A phenylalanine on a β-strand lay amid the site on this target, a peptidyl-prolyl cis-trans isomerase from Gammaproteobacteria, with nonpolar residues nearby and several glutamates around the edge. The binder was a 117-residue nanobody, numbered sequentially along its chain and not by an antibody scheme. All structures and binding outcomes here were predicted from modelled complexes, and none was measured.

Target: MNIKYPALILCAILAQSPLTATAFTHTPTHSTTSGLTYRIIQDGHGKKPALHDEVEILFTSYNAKGEVLEGTLNGVPVILPVSEMFTGLKESLLLMPVGATYEFDIPTHLGYQEEGKSGRQAAKYRIELLRINP

Starting design: QVQLQESGGGLVEAGGSLRLSCLGSGLTSSLAYMGWFRQAPGKEREFVASILVSRGQTNYADSVKGRFTISRDNAKNTVYLQMSSLKPEDTAVYYCAGLRRIVSYVWGQGTQVTVSS

Predicted structure:
């Protein structure tokens, strides 16, 4: 979640430039040793999934420009077996406590192999983890 | 790429039975789930049933539990929805859906099921 914080507003008549953009605080980016990066939009307090768990999630996927590609239809969660997901998504799900919403940037070396393409593909997701083993 | 083709829709009286089929072609090994959604006129598309491709574990919407059964024939790349005890509120276009391991849906064209009283 991108949260707008009220900055200390100095009512200087600043004839500028994108300086006003600095009044917004962005969620810190986290990195793993594998190169996966993520932001915590809403943290959770529950357990994290194990490799052999199934997870119930809501998701949104994005293209490289940050535009929405697809999301969970009608708010109906999907159940995914963690061990069957591609490398970067598997790592992503293992990081999330129940109740969390994270955004992930999955680099190409952790990405998926799409039919007809050479090499692995990067992916971007926003994932809300609802339950483990529902 | 994966393509899904539904068949088996039609007109049936209330209390009757109908079997839908979904033939998958192309890269069906990329799917984690296959399943069914439905959409009645003026309503949103809703989940009906799914089957986990690797283990055959099934899941059902509450509205169809006990009446509908999903199954898969791996040899034919086909998923079935056996519908029984049909009600007029089951009238809808039924869509076969696949969920790819990259968490993206693939859809068939839909097949109409009409349940008359």
């Amino acid at each position: 979640m991108n949260i707008k914080y009220p900055a200390l507003i100095l009512c200087a008549i600043l004839a500028q430039s994108p300086l006003t953009a600095t009044a917004f605080t962005h969620t810190p980016t986290h990195s793993t040793t594998s190169g996966l990066t993520y932001r915590i939009i809403q943290d959770g307090h529950g357990k994290k999934p194990a490799l052999h768990d199934e997870v119930e999630i809501l998701f949104t996927s994005y293209n490289a420009k940050g535009e929405v590609l697809e999301g969970t239809l009608n708010g109906v969660p999907v159940i995914l077996p963690v061990s069957e997901m591609f490398t970067g998504l598997k790592e992503s799900l293992l990081l999330m406590p129940v109740g969390a919403t994270y955004e992930f940037d999955i680099p190409t070396h952790l990405g998926y192999q799409e039919e007809g393409k050479s090499g692995r593909q990067a992916a971007k997701y926003r994932i809300e983890l609802l339950r483990i083993n529902p | 790429q994966v393509q899904l083709q539904e068949s088996g829709g039609g007109l049936v009286e209330a209390g009757g039975s109908l079997r839908l089929s979904c033939l998958g072609s192309g890269l069906t090994s990329s799917l984690a789930y296959m399943g069914w959604f439905r959409q009645a006129p003026g309503k949103e598309r809703e989940f009906v049933a799914s089957i986990l491709v690797s283990r055959g574990q099934t899941n059902y919407a509450d509205s169809v539990k006990g009446r509908f059964t999903i199954s898969r024939d791996n040899a034919k790349n086909t998923v079935y929805l056996q519908m029984s005890s049909l009600k007029p509120e089951d009238t809808a276009v039924y869509y076969c859906a696949g969920l790819r391991r990259i968490v993206s849906y693939v859809w068939g064209q839909g097949t109409q099921v009409t349940v008359s009283s």

In the starting model, the binder's CDR3 covered the target's Phe59 and nonpolar residues including Val78, Leu80, Phe86 and Leu89. CDR2 made polar contacts with the target's Glu54 and Glu84, while the framework lay against its Leu73, Asn74 and Val76.

The first mutant combined Ser54→Tyr, Arg55→Tyr and Ile102→Leu, and relative to the starting design it was predicted to bind far worse. In CDR2, Ser54 had hydrogen-bonded to the target's Glu84 and Arg55 had formed a salt bridge with its Glu54. In CDR3, Ile102 had rested on the target's Phe86 and Tyr112. The mutant could not be placed reliably, so no single mutation could be blamed.

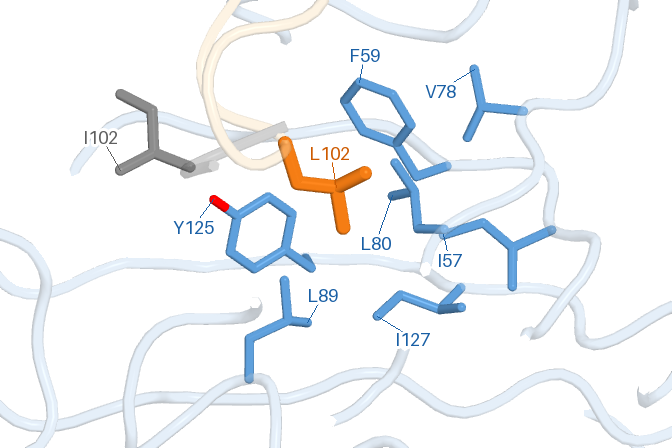
Ile102→Leu with target residues including Phe59, Leu80 and Tyr125, showing the old side chain in gray, the new one in orange and the target in blue. The close-ups each come from a single predicted structure, whose polar contacts are dashed; the discussion ignores those that don't recur across predictions.

When Ser54→Asp was made alone, predicted recognition of the target continued essentially unaltered. The hydrogen bond to the target's Glu84 gave way to a close approach between like charges. Such a pairing is usually unfavorable, so this contact probably mattered little.

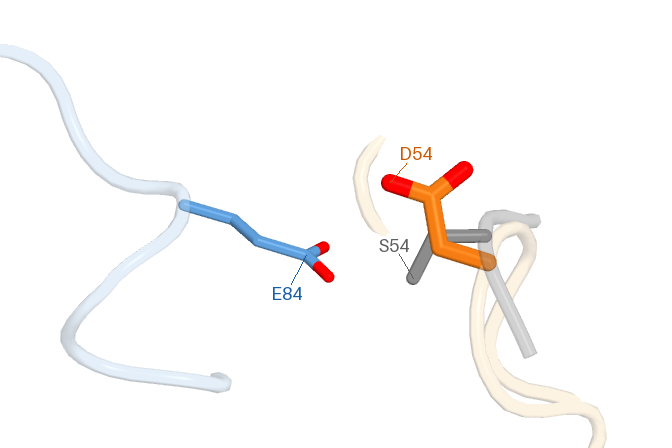
Ser54→Asp beside the target's Glu84.

The binder with Ala32→Ser, in CDR1, was a computed hit comparable to the best design so far. Alanine had only grazed the target's Met85, and serine brushed Leu80, Pro81 and Met85. Its hydroxyl found no hydrogen-bond partner among these nonpolar side chains.

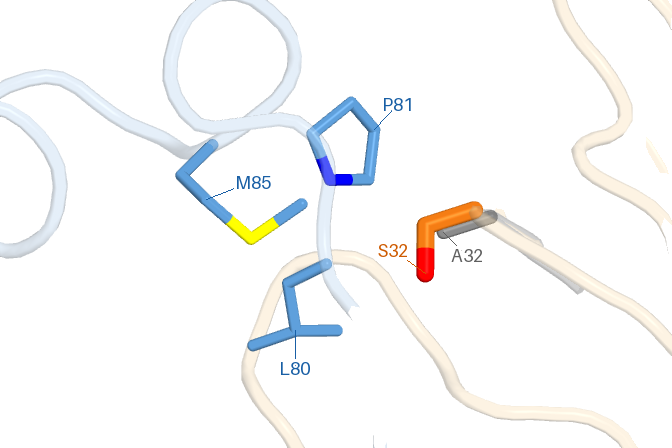
Ala32→Ser near the target's Leu80, Pro81 and Met85.

With Ser54→Ala in place, the target was predicted to be engaged about as well as before. Alanine could not hydrogen-bond to the target's Glu84 and hardly reached it. Together with the aspartate result, this suggested that the serine's bond was dispensable.

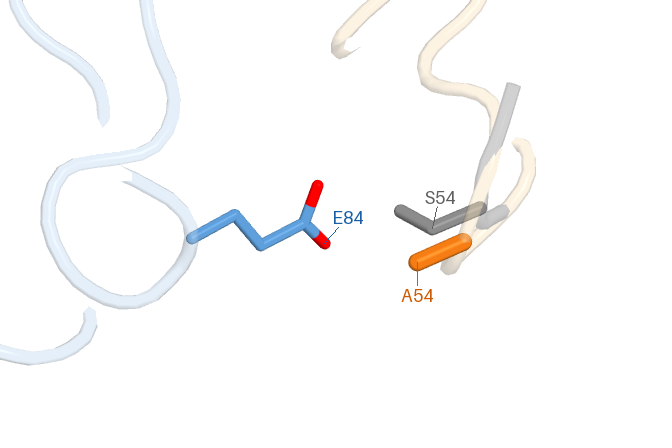
Ser54→Ala beside the target's Glu84.

Introduced into CDR2, Leu52→Val left the modelled affinity roughly conserved. Leucine had leaned on the target's Pro81, whereas the shorter valine met Ile79. One small hydrophobic contact apparently stood in for another.

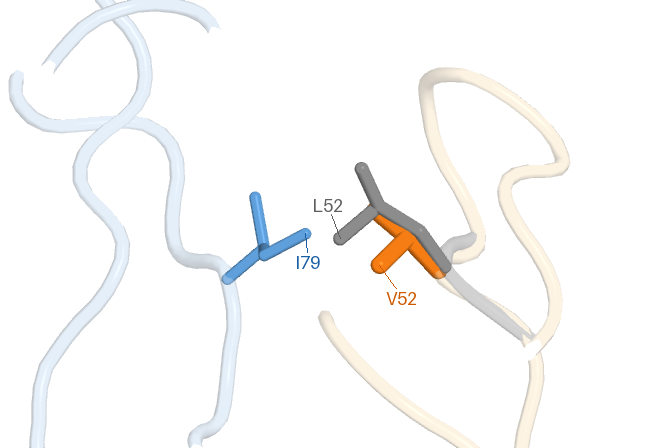
Leu52→Val near the target's Ile79, with the old binder laid onto the new pose.

For Asn59→Asp, Leu99→Arg and Ile102→Leu together, the prediction was far worse than for the best design so far. The binder's Asn59 had made only glancing contact with the target's Ile79, but Leu99 had sat on Val78 and Leu80, and Ile102 on Phe86 and Tyr112. No dependable pose emerged. Forcing arginine's charge onto a hydrophobic patch was a plausible cause, but it was not isolated, and Ile102→Leu had appeared in both unplaced mutants.

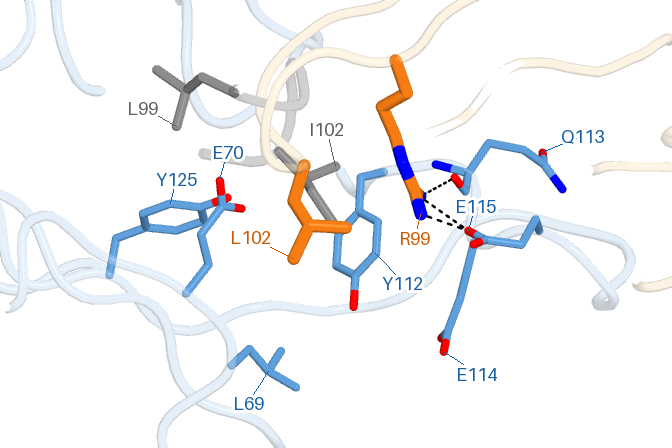
Ile102→Leu and Leu99→Arg with target residues including Glu70, Tyr112, Glu115 and Tyr125.

Relative to the best design so far, Leu27→Val was expected to bind about the same. Leucine in CDR1 had lain against the target's Glu115, which valine scarcely touched. A nonpolar contact with a charged loop residue probably offered little to lose.

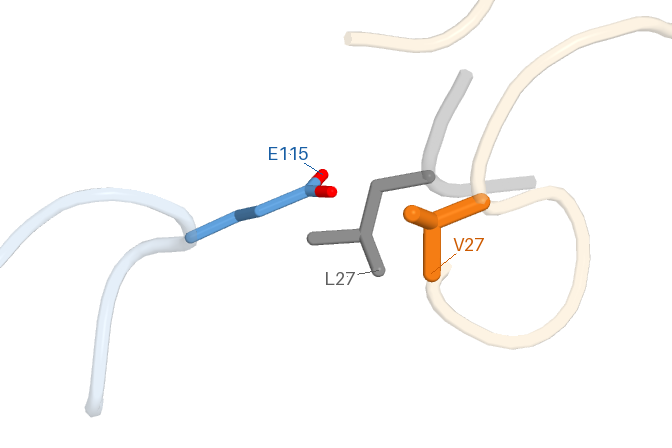
Leu27→Val beside the target's Glu115.

On making Gln57→Tyr in CDR2, modelled recognition stayed much as it was. Glutamine's hydrogen bond to the target's Glu54 disappeared, and tyrosine found no lasting contact. Elsewhere, the binder's Val103 gained contact with the target's Tyr125, while Arg45 lost its packing against Leu73. The glutamine's bond seemed optional, although those shifts might have masked a cost.

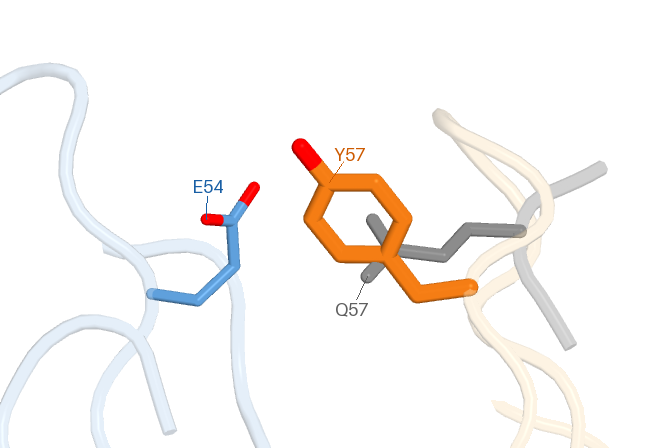
Gln57→Tyr with the target's Glu54.

The binder carrying Arg55→Lys was likewise a comparable hit in the prediction. Lysine preserved the salt bridge to the target's Glu54, suggesting that either positive side chain could serve. The binder's Gln57 lost its bond to that glutamate, and Val103 again reached the target's Tyr125. The starting design remained the best design so far.

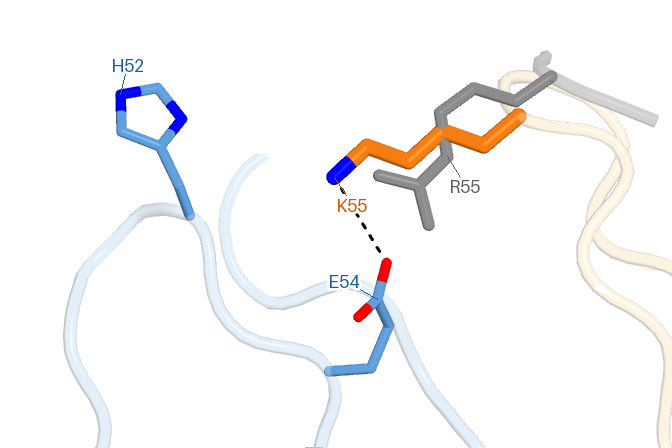
Arg55→Lys near the target's His52 and Glu54.

With Val103→Leu in CDR3, the target was predicted to be engaged better than by the best design so far. Valine had contacted the target's Phe59, Leu80 and Leu89. Leucine kept Phe59 and Leu89 and exchanged Leu80 for Tyr125. Since valine had also reached Tyr125 in some mutants without a gain, the benefit probably came from the larger side chain filling this hydrophobic space more completely. The mutation was carried forward.

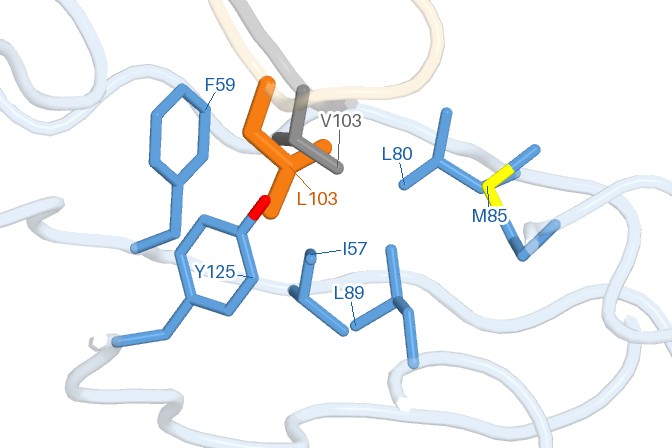
Val103→Leu among target residues including Phe59, Leu80, Leu89 and Tyr125.

Introduced into that design, Tyr105→Trp greatly improved the predicted affinity. Tyrosine, also in CDR3, had packed against the target's Phe59 and Glu70. Tryptophan retained Phe59 and the backbone hydrogen bond to Glu70, spread onto Val78, and added a hydrogen bond to the backbone of Gly71. The indole's broad face and NH donor seemed well suited to a nonpolar surface bordered by available backbone. The binder's Arg55 also gained contacts with the target's His52, Pro81 and Ser83, which may have contributed. This became the best design so far.

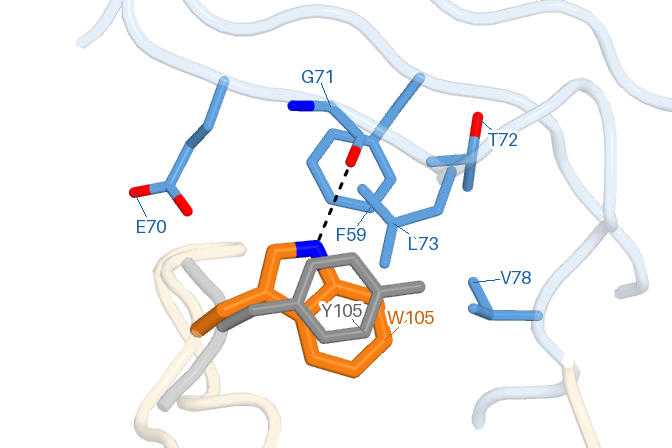
Tyr105→Trp with target residues including Phe59, Glu70, Gly71 and Val78.

For Tyr33→Phe in CDR1, the computed comparison with the best design so far came out worse. Both rings lay on the target's Val78 and Leu80, and the binder's Leu27 even regained contact with Glu115. The contacts did not explain why removing the hydroxyl hurt. Tyrosine was retained.

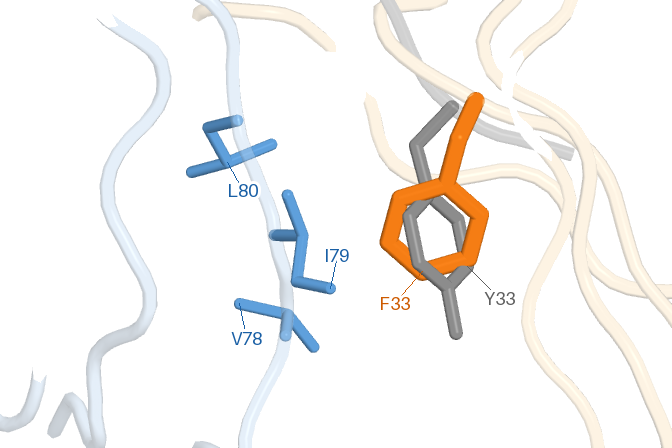
Tyr33→Phe beside the target's Val78, Ile79 and Leu80.

Relative to the best design so far, Leu52→His was predicted to bind far worse. In this background, leucine had touched the target's Glu54, Ile79 and Pro81. Histidine lost Pro81 but hydrogen-bonded to Glu54 and the backbone of Ile79. The binder's Arg55 lost a salt bridge with the target's Glu84, while Gln1 gained a backbone bond to Glu115. Valine had been tolerated earlier without the Pro81 contact, so the likelier cost was burying a polar ring and disturbing Arg55. Leucine stayed.

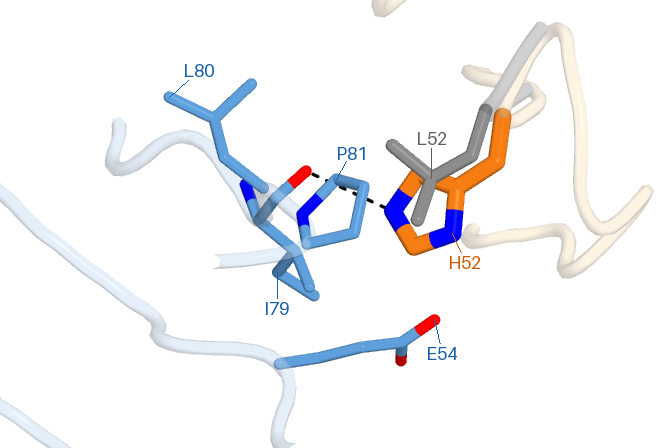
Leu52→His with the target's Glu54, Ile79, Leu80 and Pro81.

When Ile102→Asp was made, predicted recognition continued about unchanged. Aspartate still lay against the target's Phe86 and Tyr112 and kept the backbone hydrogen bond to Tyr125. The binder's Arg101 lost contact with the target's Met85, and Ser104 lost its bond to Glu70. Tolerance of a charge suggested that position 102 relied more on its backbone than on hydrophobicity. The mutation was not adopted.

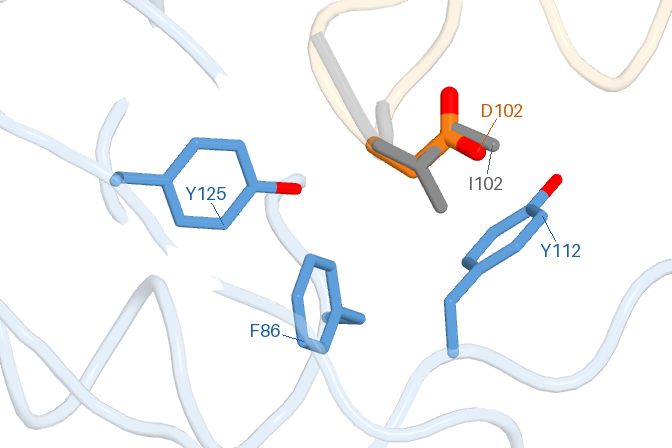
Ile102→Asp beside the target's Phe86, Tyr112 and Tyr125.

The binder with Ala32→Val, Gln57→Thr and Ile102→Met was a stronger computed hit than the best design so far. Valine settled against the target's Met85, which alanine had only skimmed. Threonine kept the hydrogen bond to the target's Glu54 and added packing there, while methionine preserved isoleucine's contacts. The binder's Leu27 met the target's Glu115, and Ser54 lost its bond to Glu84. Closer packing could have explained the gain, but no mutation could be credited individually. All three were kept.

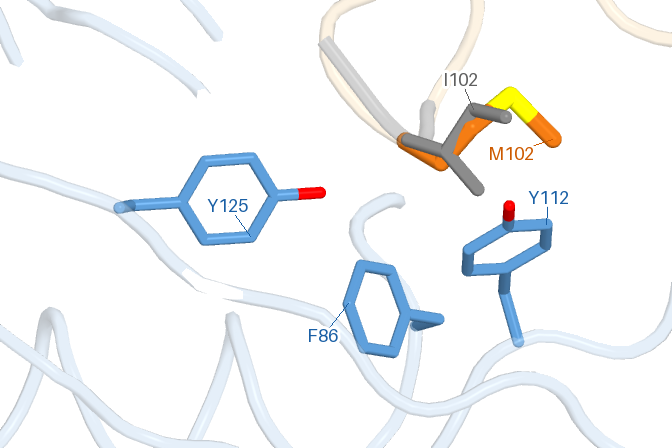
Ile102→Met beside the target's Phe86, Tyr112 and Tyr125.

That mutant was the best design overall, carrying Ala32→Val, Gln57→Thr, Ile102→Met, Val103→Leu and Tyr105→Trp. It was predicted to bind far better than the start, with a confidently modelled interface.

Final design: QVQLQESGGGLVEAGGSLRLSCLGSGLTSSLVYMGWFRQAPGKEREFVASILVSRGTTNYADSVKGRFTISRDNAKNTVYLQMSSLKPEDTAVYYCAGLRRMLSWVWGQGTQVTVSS

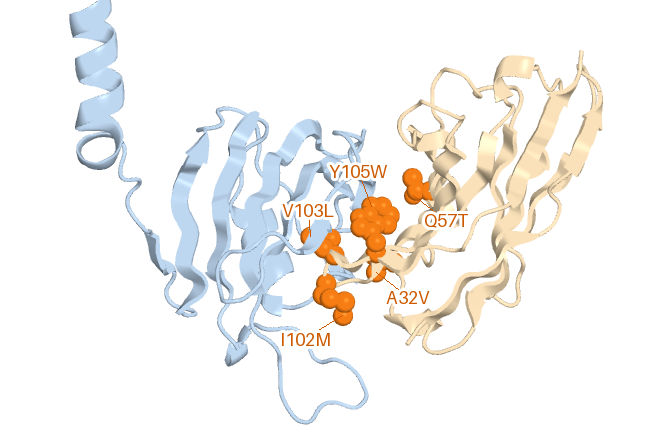
The whole final complex, with the target in pale blue, the binder in pale orange and the side chains that differ from the start as orange spheres.

Above all, the predictions favored filling the hydrophobic surface around the target's Phe59. That meant leucine at binder position 103, against Phe59, Leu89 and Tyr125, and tryptophan at 105, spanning Phe59 and Val78 while bonding to the Gly71 backbone. The binder's Leu99 and Tyr33 covered the target's Val78 and Leu80, and its framework contacts around Leu73 went untested.

At the edge, the models supported an aliphatic side chain at binder position 52 and accepted either arginine or lysine at 55, facing the target's Glu54. Positions 27, 32, 54, 57 and 102 tolerated some variation, with Val32, Thr57 and Met102 favored only as a set. The predictions argued against histidine at 52, phenylalanine at 33 and both combinations containing Leu102, whose individual faults remained unresolved. Extra hydrogen bonds did not guarantee better predicted binding, and the clearest gains came from larger hydrophobic side chains against the target's Phe59.